Side-chain changes in a minibinder against the acetolactate synthase small subunit

The target is the small subunit of acetolactate synthase from Buchnera aphidicola subsp. Baizongia pistaciae. The site is a mostly helical surface where hydrophobic side chains lie among charged and polar ones.

Target sequence: MKHRILSILLENESGALSRVVGLFSQRGYNIESITVAPTEDLSISKITIQTFGDKKVIEQIGKQLHKLIDVLKVTEIEDEEHFKREIMLIKINNTYDQYRKVQDITNAFRGYIISATSNISIIQLSGTNKNLDTYIEIMKKLTNIIEISRSGIISIYKN

The binder has 64 residues and meets the site mainly through its first two helices. Starting sequence: SKEMDYLFRRFVKALAELVERGAPDDLKKYALAFMDAQEDGDEEEMRRVVDYLEKKYGIKFKEN

In silico complex, binder last:
Amino acid sequence: MKHRILSILLENESGALSRVVGLFSQRGYNIESITVAPTEDLSISKITIQTFGDKKVIEQIGKQLHKLIDVLKVTEIEDEEHFKREIMLIKINNTYDQYRKVQDITNAFRGYIISATSNISIIQLSGTNKNLDTYIEIMKKLTNIIEISRSGIISIYKN
Amino acid sequence: SKEMDYLFRRFVKALAELVERGAPDDLKKYALAFMDAQEDGDEEEMRRVVDYLEKKYGIKFKEN
Repeated sequence: MKHRILSILLENESGALSRVVGLFSQRGYNIESITVAPTEDLSISKITIQTFGDKKVIEQIGKQLHKLIDVLKVTEIEDEEHFKREIMLIKINNTYDQYRKVQDITNAFRGYIISATSNISIIQLSGTNKNLDTYIEIMKKLTNIIEISRSGIISIYKN
Repeated sequence: SKEMDYLFRRFVKALAELVERGAPDDLKKYALAFMDAQEDGDEEEMRRVVDYLEKKYGIKFKEN
């Protein structure tokens, strides 16, 4: 069993997303994250679902999704064929004597401080899941994290 | 892989320690190189970067 990512192309009808999510919940399939947005064709949306399961479960999910009338295509995302990215906003307590350390690590990850007061900073960061996880682990050693908000994964073919 | 997980832990420790001391000018360059190598599954490049940072800045990795 491992983390797996499904990409679903879906006709943009008001009930369509609910039927996809409903299939997961009705059958007890795991949803670790879900991202939905229109494609370049506004009548079609792309759903990216991160789940946890073995290959047989994922194949079963794919077959069940293809039975939904609004579902156009289901693909499992493979690391070798796709780039994957996520955006994160993170709020921290940032005291004066820690400010430089926070700036240094944020800059190393190509992140941006988007808001700062005397004791609170909010940082925007984008990258792979591992890049974001690494940043969080380092920040836990430096300061107190107040809140994390992560978008979920998006993907695109490398070719 | 088990080796790539080990290299990742060394990398995280090295970055945390260098930031604590005052980040050197080349920190961003090598952090990005490691993260690119990790995404590509390039274990040899991951090792080169971690070994370099540890040697240049005198960082000792301990697992306990």

All structures and binding effects here are computed predictions, not experimental findings. Each step alters the template, meaning the best design so far. Residues numbered 83 or above belong to the target, and all others named here belong to the binder.

What does changing E to S at position 20, in the first helix, do? Predicted affinity is slightly lower. E20 forms a salt bridge with target K101, which a short, neutral serine cannot replace. That may explain the loss, although the variant cannot be placed reliably on the target.

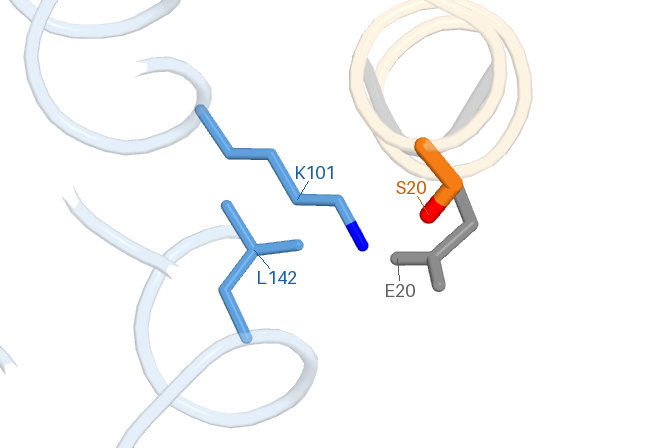
E to S at position 20, with the old side chain gray, the new one orange, and target K101 and L142 blue. Dashes in these pictures mark polar contacts in a single prediction; a bond that most other predictions lack is treated as absent in the text.

How does M to N at position 35, in the second helix, fare? It comes out behind in the prediction. M35 lies against target F109 and N131. The variant's binding geometry is uncertain, but a shorter, polar asparagine is probably a poor partner for the phenylalanine ring.

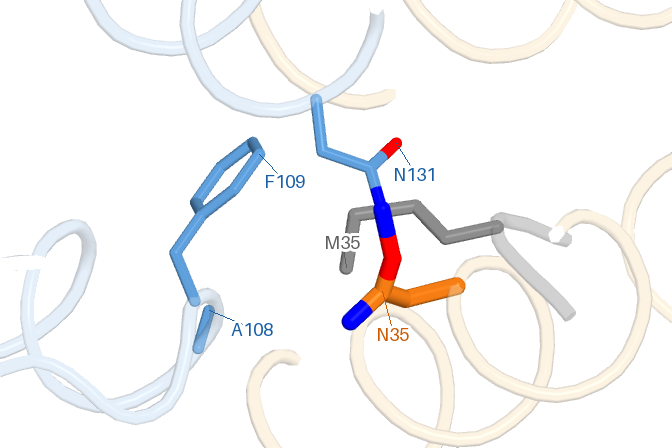
M to N at position 35, with target A108, F109 and N131.

What about L to F at position 15, in the first helix? This is a predicted loss. L15 contacts the hydrophobic target residues F109 and I138. With no dependable model of the new complex, one can only infer that a larger, rigid ring fits this space less well.

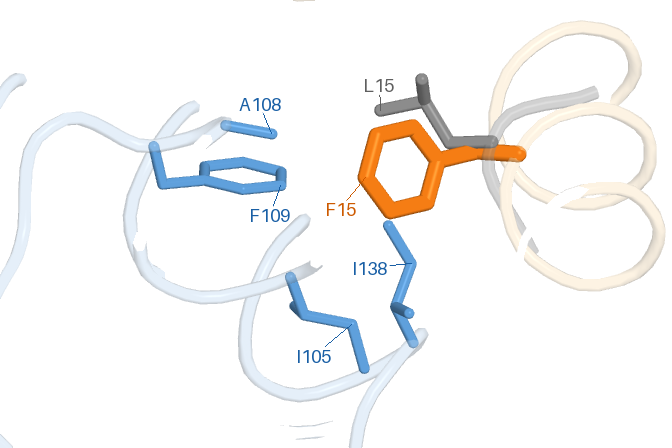
L to F at position 15, with target I105, A108, F109 and I138.

What happens when F to Y at position 11 accompanies P to M at position 24? The pair comes out ahead in the prediction and becomes the template. In the first helix, F11 only grazes target T134, and Y11 grazes F109 and T134. In the second, P24 has no lasting contact, whereas M24 reaches K101, D104 and I105. The binder also shifts, bringing V19 against I138 and L27 against I105, while V19 leaves K101 and L142. Methionine's long, flexible chain is a plausible contributor, but this step cannot separate the changes.

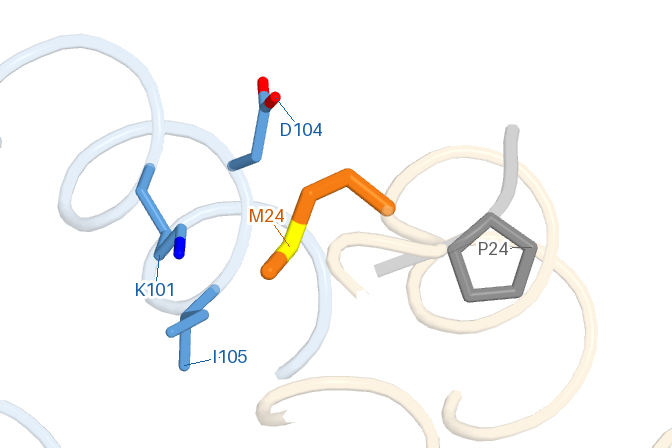
P to M at position 24, with the old binder overlaid on the new pose beside target K101, D104 and I105.

Does A to D at position 16, in the first helix, help or hurt? It is expected to hurt. A16 rests against target K141, and aspartate keeps that contact while adding a salt bridge. Elsewhere, however, binder K28 loses its bridge to D104, and V12 leaves T134. The new charge pair may not repay those losses and the cost of stripping water from a carboxylate.

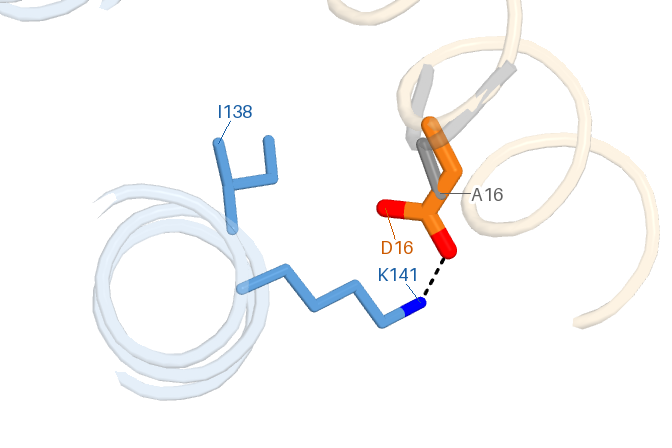
A to D at position 16, with target I138 and K141.

And A to Y at position 16? Predicted affinity is lower here too. Tyrosine touches target K141 just as alanine does, but binder V19 moves from I138 toward K101, and V12 loses T134. The large ring may displace the helix without finding a new partner of its own.

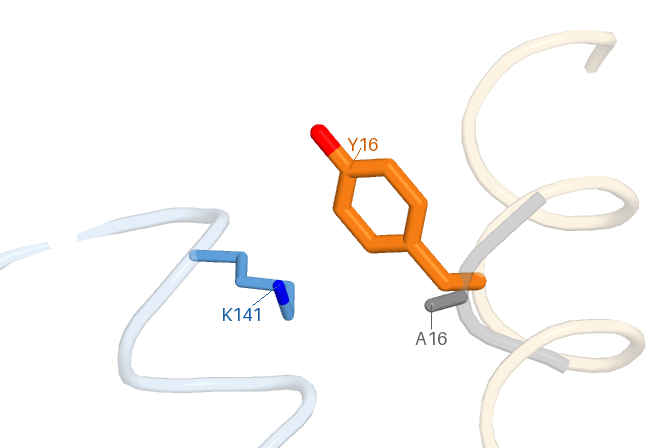
A to Y at position 16, with target K141.

What follows from L to S at position 15? The result is a large predicted loss. Serine is too small and polar to replace leucine against target F109 and I138, and no trustworthy bound arrangement emerges. Together with the phenylalanine result, this suggests that both hydrophobicity and shape matter here.

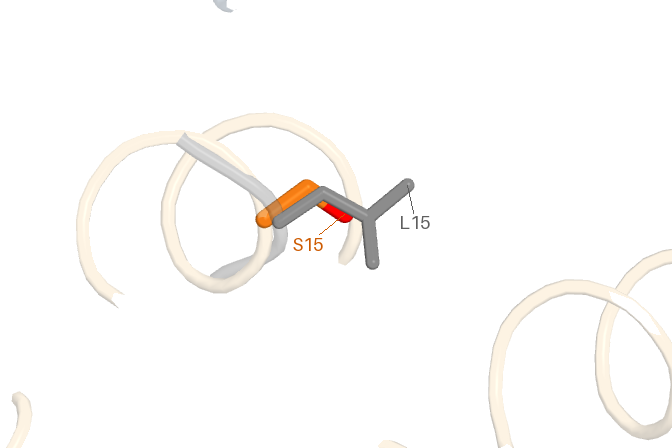
L to S at position 15, with the old binder overlaid on the new pose and no target residue near enough to draw.

How does F to H at position 8, in the first helix, compare? It comes out far ahead in the prediction and is carried forward. In the template, F8 leans against target K130, whereas H8 forms a hydrogen bond with T134. Histidine keeps a flat ring but adds nitrogens that can pair with a hydroxyl, which probably suits this polar part of the site.

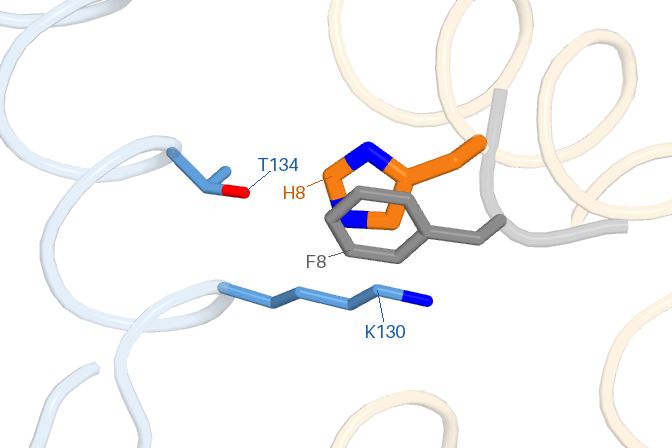
F to H at position 8, with target K130 and T134.

What does V to T at position 12, one helical turn along, do? It brings a predicted gain and joins the template. Threonine keeps valine's contacts with target T134 and E137 and adds a hydrogen bond to T134. Binder H8 also gains a bond to the K130 backbone, though some second-helix contacts lapse. The likely advantage is a hydroxyl added with almost no difference in shape.

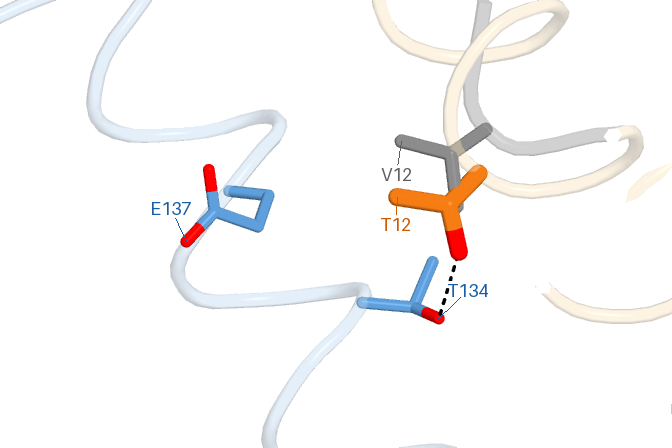
V to T at position 12, with target T134 and E137.

What comes of combining M to Q at position 24 with M to F at position 35? Predicted affinity is much lower. Position 24 trades contact with target K101 for a hydrogen bond to D104. Position 35 leaves F109 and lies against K130, N131 and T134. The binder shifts, and its D5 and H8 lose their hold on K130. Losing both the F109 contact and that polar anchor could explain the result, but neither change can be blamed alone.

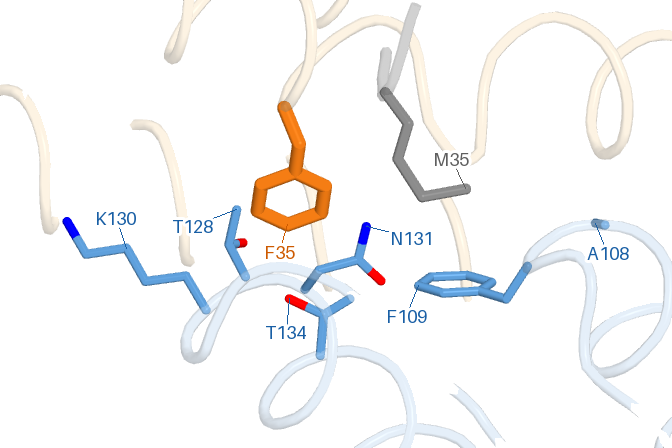
M to F at position 35, with target residues including F109, K130, N131 and T134.

How about A to L at position 16 together with Q to E at position 38, in the second helix? The predicted effect is negative. Leucine extends alanine's contact with target K141 to E137 and I138, and E38 bonds to N131 as Q38 does. Binder H8, however, loses its hydrogen bonds to K130 and T134. That may outweigh the added contact, whichever change causes it.

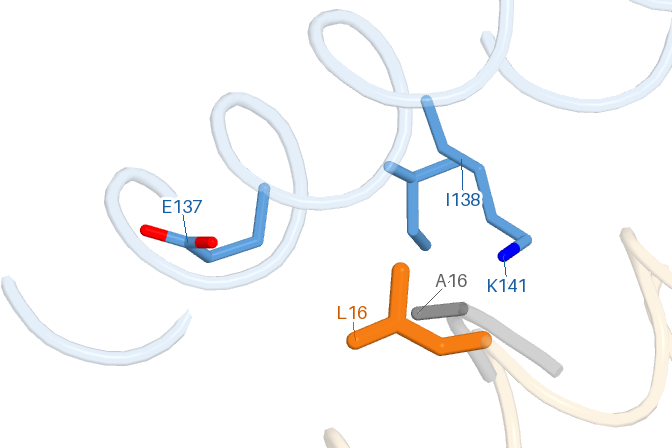
A to L at position 16, with target E137, I138 and K141.

What is the effect of Y to L at position 11? The variant comes out behind in the prediction. Y11 now rests against target T134, while leucine finds no stable partner. Binder L15 also loses F109, and H8 loses its bond to the K130 backbone, so the ring may help to seat its neighbours.

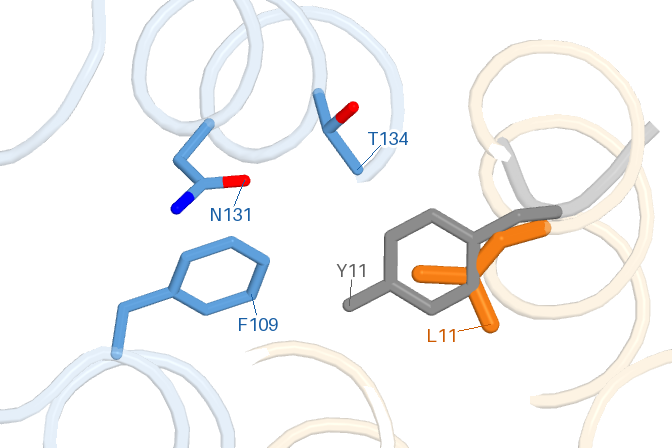
Y to L at position 11, with target F109, N131 and T134.

Does L to P at position 32, in the second helix, help or hurt? It is expected to help, and the template takes it on. Both residues touch target A108. Elsewhere, binder E39 gains contact with F83 and Q38 loses its bond to N131. Proline often strains a helix, and these small differences in contact do not explain the gain.

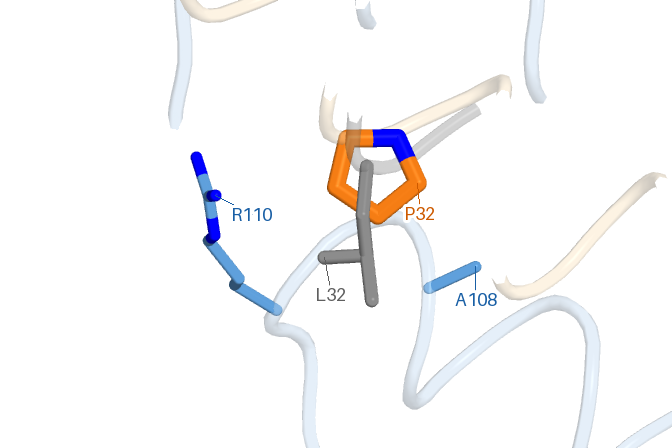
L to P at position 32, with target A108 and R110.

What does A to L at position 16 do by itself? Predicted affinity is about the same, so alanine stays. Leucine keeps target K141 and adds I138, but binder V19 loses I138 and L142, perhaps an even trade. This casts suspicion on the change at position 38 in the earlier pair, although the template has since changed.

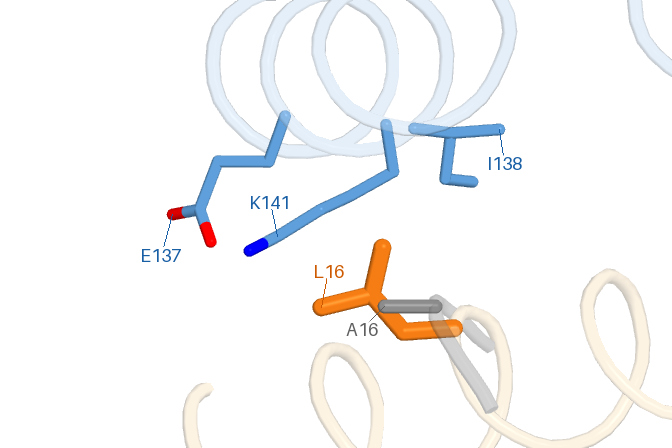
A to L at position 16, with target E137, I138 and K141.

What if A to W at position 31 comes with M to V at position 35, both in the second helix? The predicted effect is strongly negative. A31 only brushes target A108 and F109, while tryptophan presses against both, plus N131 and T134. Valine gives up methionine's F109 contact and scarcely reaches N131. Binder L15 also loses F109. Tryptophan may crowd out established contacts and valine may be too short, but their shares are unknown.

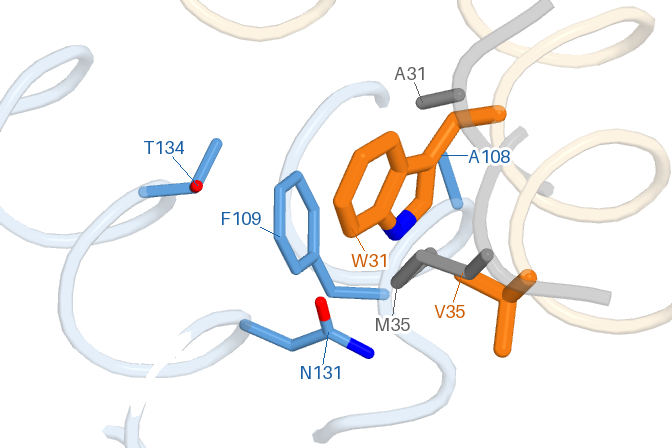
A to W at position 31 and M to V at position 35, with target A108, F109, N131 and T134.

How does E to V at position 39, further along the second helix, fare? There is a slight predicted loss. E39 lies against target F83 and forms a salt bridge with R85, and the shorter, uncharged valine hardly reaches either. Contacts gained elsewhere, including binder M24 with I105, may soften the cost.

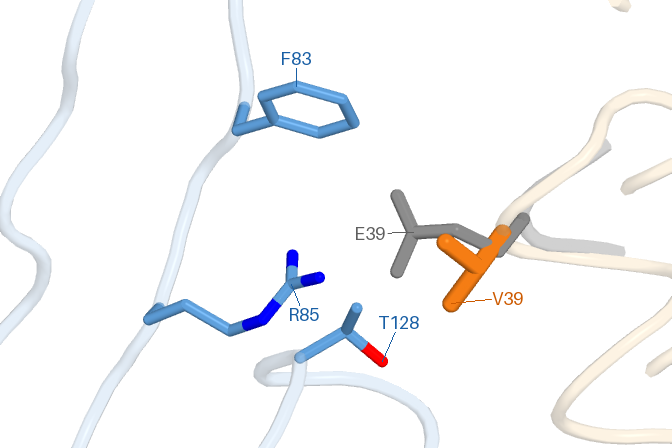
E to V at position 39, with target F83, R85 and T128.

What about Y to H at position 11? The prediction is essentially level, and tyrosine stays. Histidine does not keep the contact with target T134, and binder L15 loses I138. Since leucine also loses T134 but does less well, a flat ring may matter more here than that particular contact.

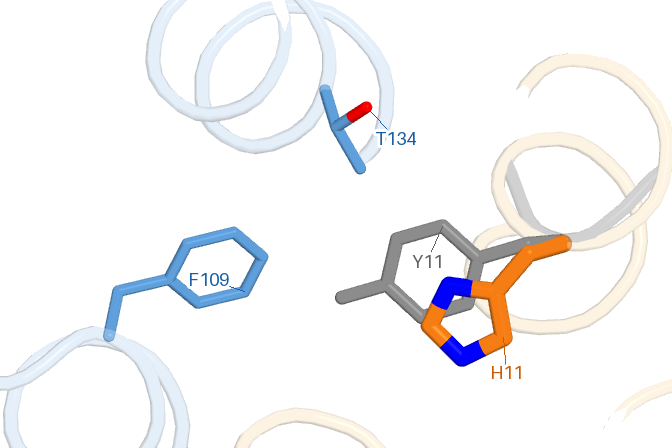
Y to H at position 11, with target F109 and T134.

And E to Y at position 39? Predicted affinity hardly moves, so the template keeps glutamate. Tyrosine gives up the contact with target F83 and the salt bridge, but lies along R85 and T128 and forms a hydrogen bond with N131. A side chain long enough to find other partners can apparently make up for the missing charge.

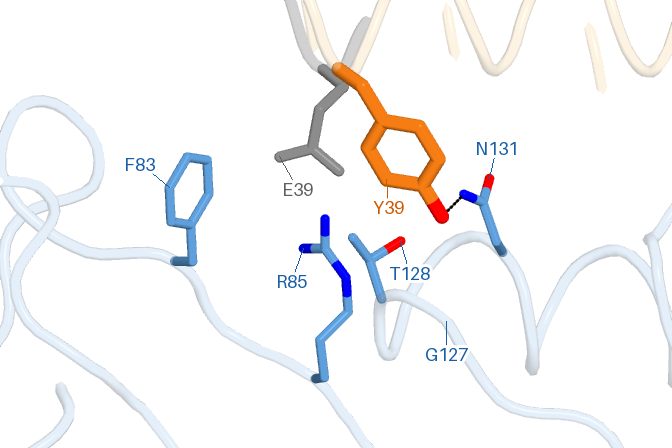
E to Y at position 39, with target residues including F83, R85, T128 and N131.

What does P to H at position 32 do? It comes out behind in the prediction. Histidine keeps the contact with target A108, bonds to its backbone and reaches R110. In the other helix, however, binder A16 loses K141, and V19 loses I138 and L142. As proline is also favoured over leucine, a compact residue here may let both helices settle better.

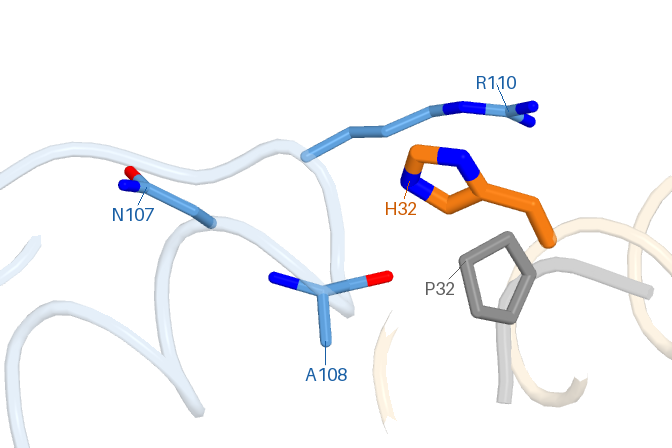
P to H at position 32, with target N107, A108 and R110.

The best design overall carries F to H at position 8, F to Y at position 11, V to T at position 12, P to M at position 24 and L to P at position 32. It comes out far ahead of the start in the prediction, and its interface is modelled with confidence.

Its sequence: SKEMDYLHRRYTKALAELVERGAMDDLKKYAPAFMDAQEDGDEEEMRRVVDYLEKKYGIKFKEN

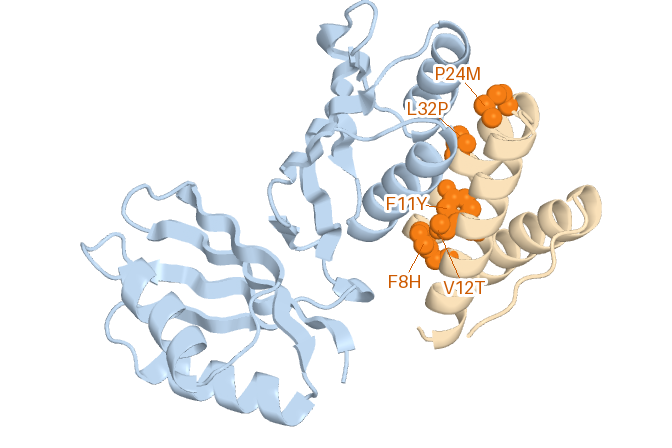
The whole final complex, with the target pale blue, the binder pale orange and side chains that differ from the start as orange spheres.

For this target, the predictions favour a hydrophobic centre of medium-sized side chains. Binder L15 meets target F109 and I138, and M35 meets F109 and N131. V19 covers I105, I138 and L142, with L27 also against I105 and M24 against K101. Beside this centre, they favour hydrogen-bonding partners for target T134, namely histidine at position 8 and threonine at 12, along with a ring at 11. Alanine or leucine suits position 16, and proline suits 32.

Modelled salt bridges surround these contacts, pairing binder D5, E20, K28, D36 and E39 with target K130, K141, D104, R110 and R85 respectively, though tyrosine serves about as well at 39. The predictions argue against serine or phenylalanine at 15, aspartate or tyrosine at 16, and replacing M35. They also disfavour side chains that win a local contact while pulling the binder away from F109 or the polar anchor at K130 and T134.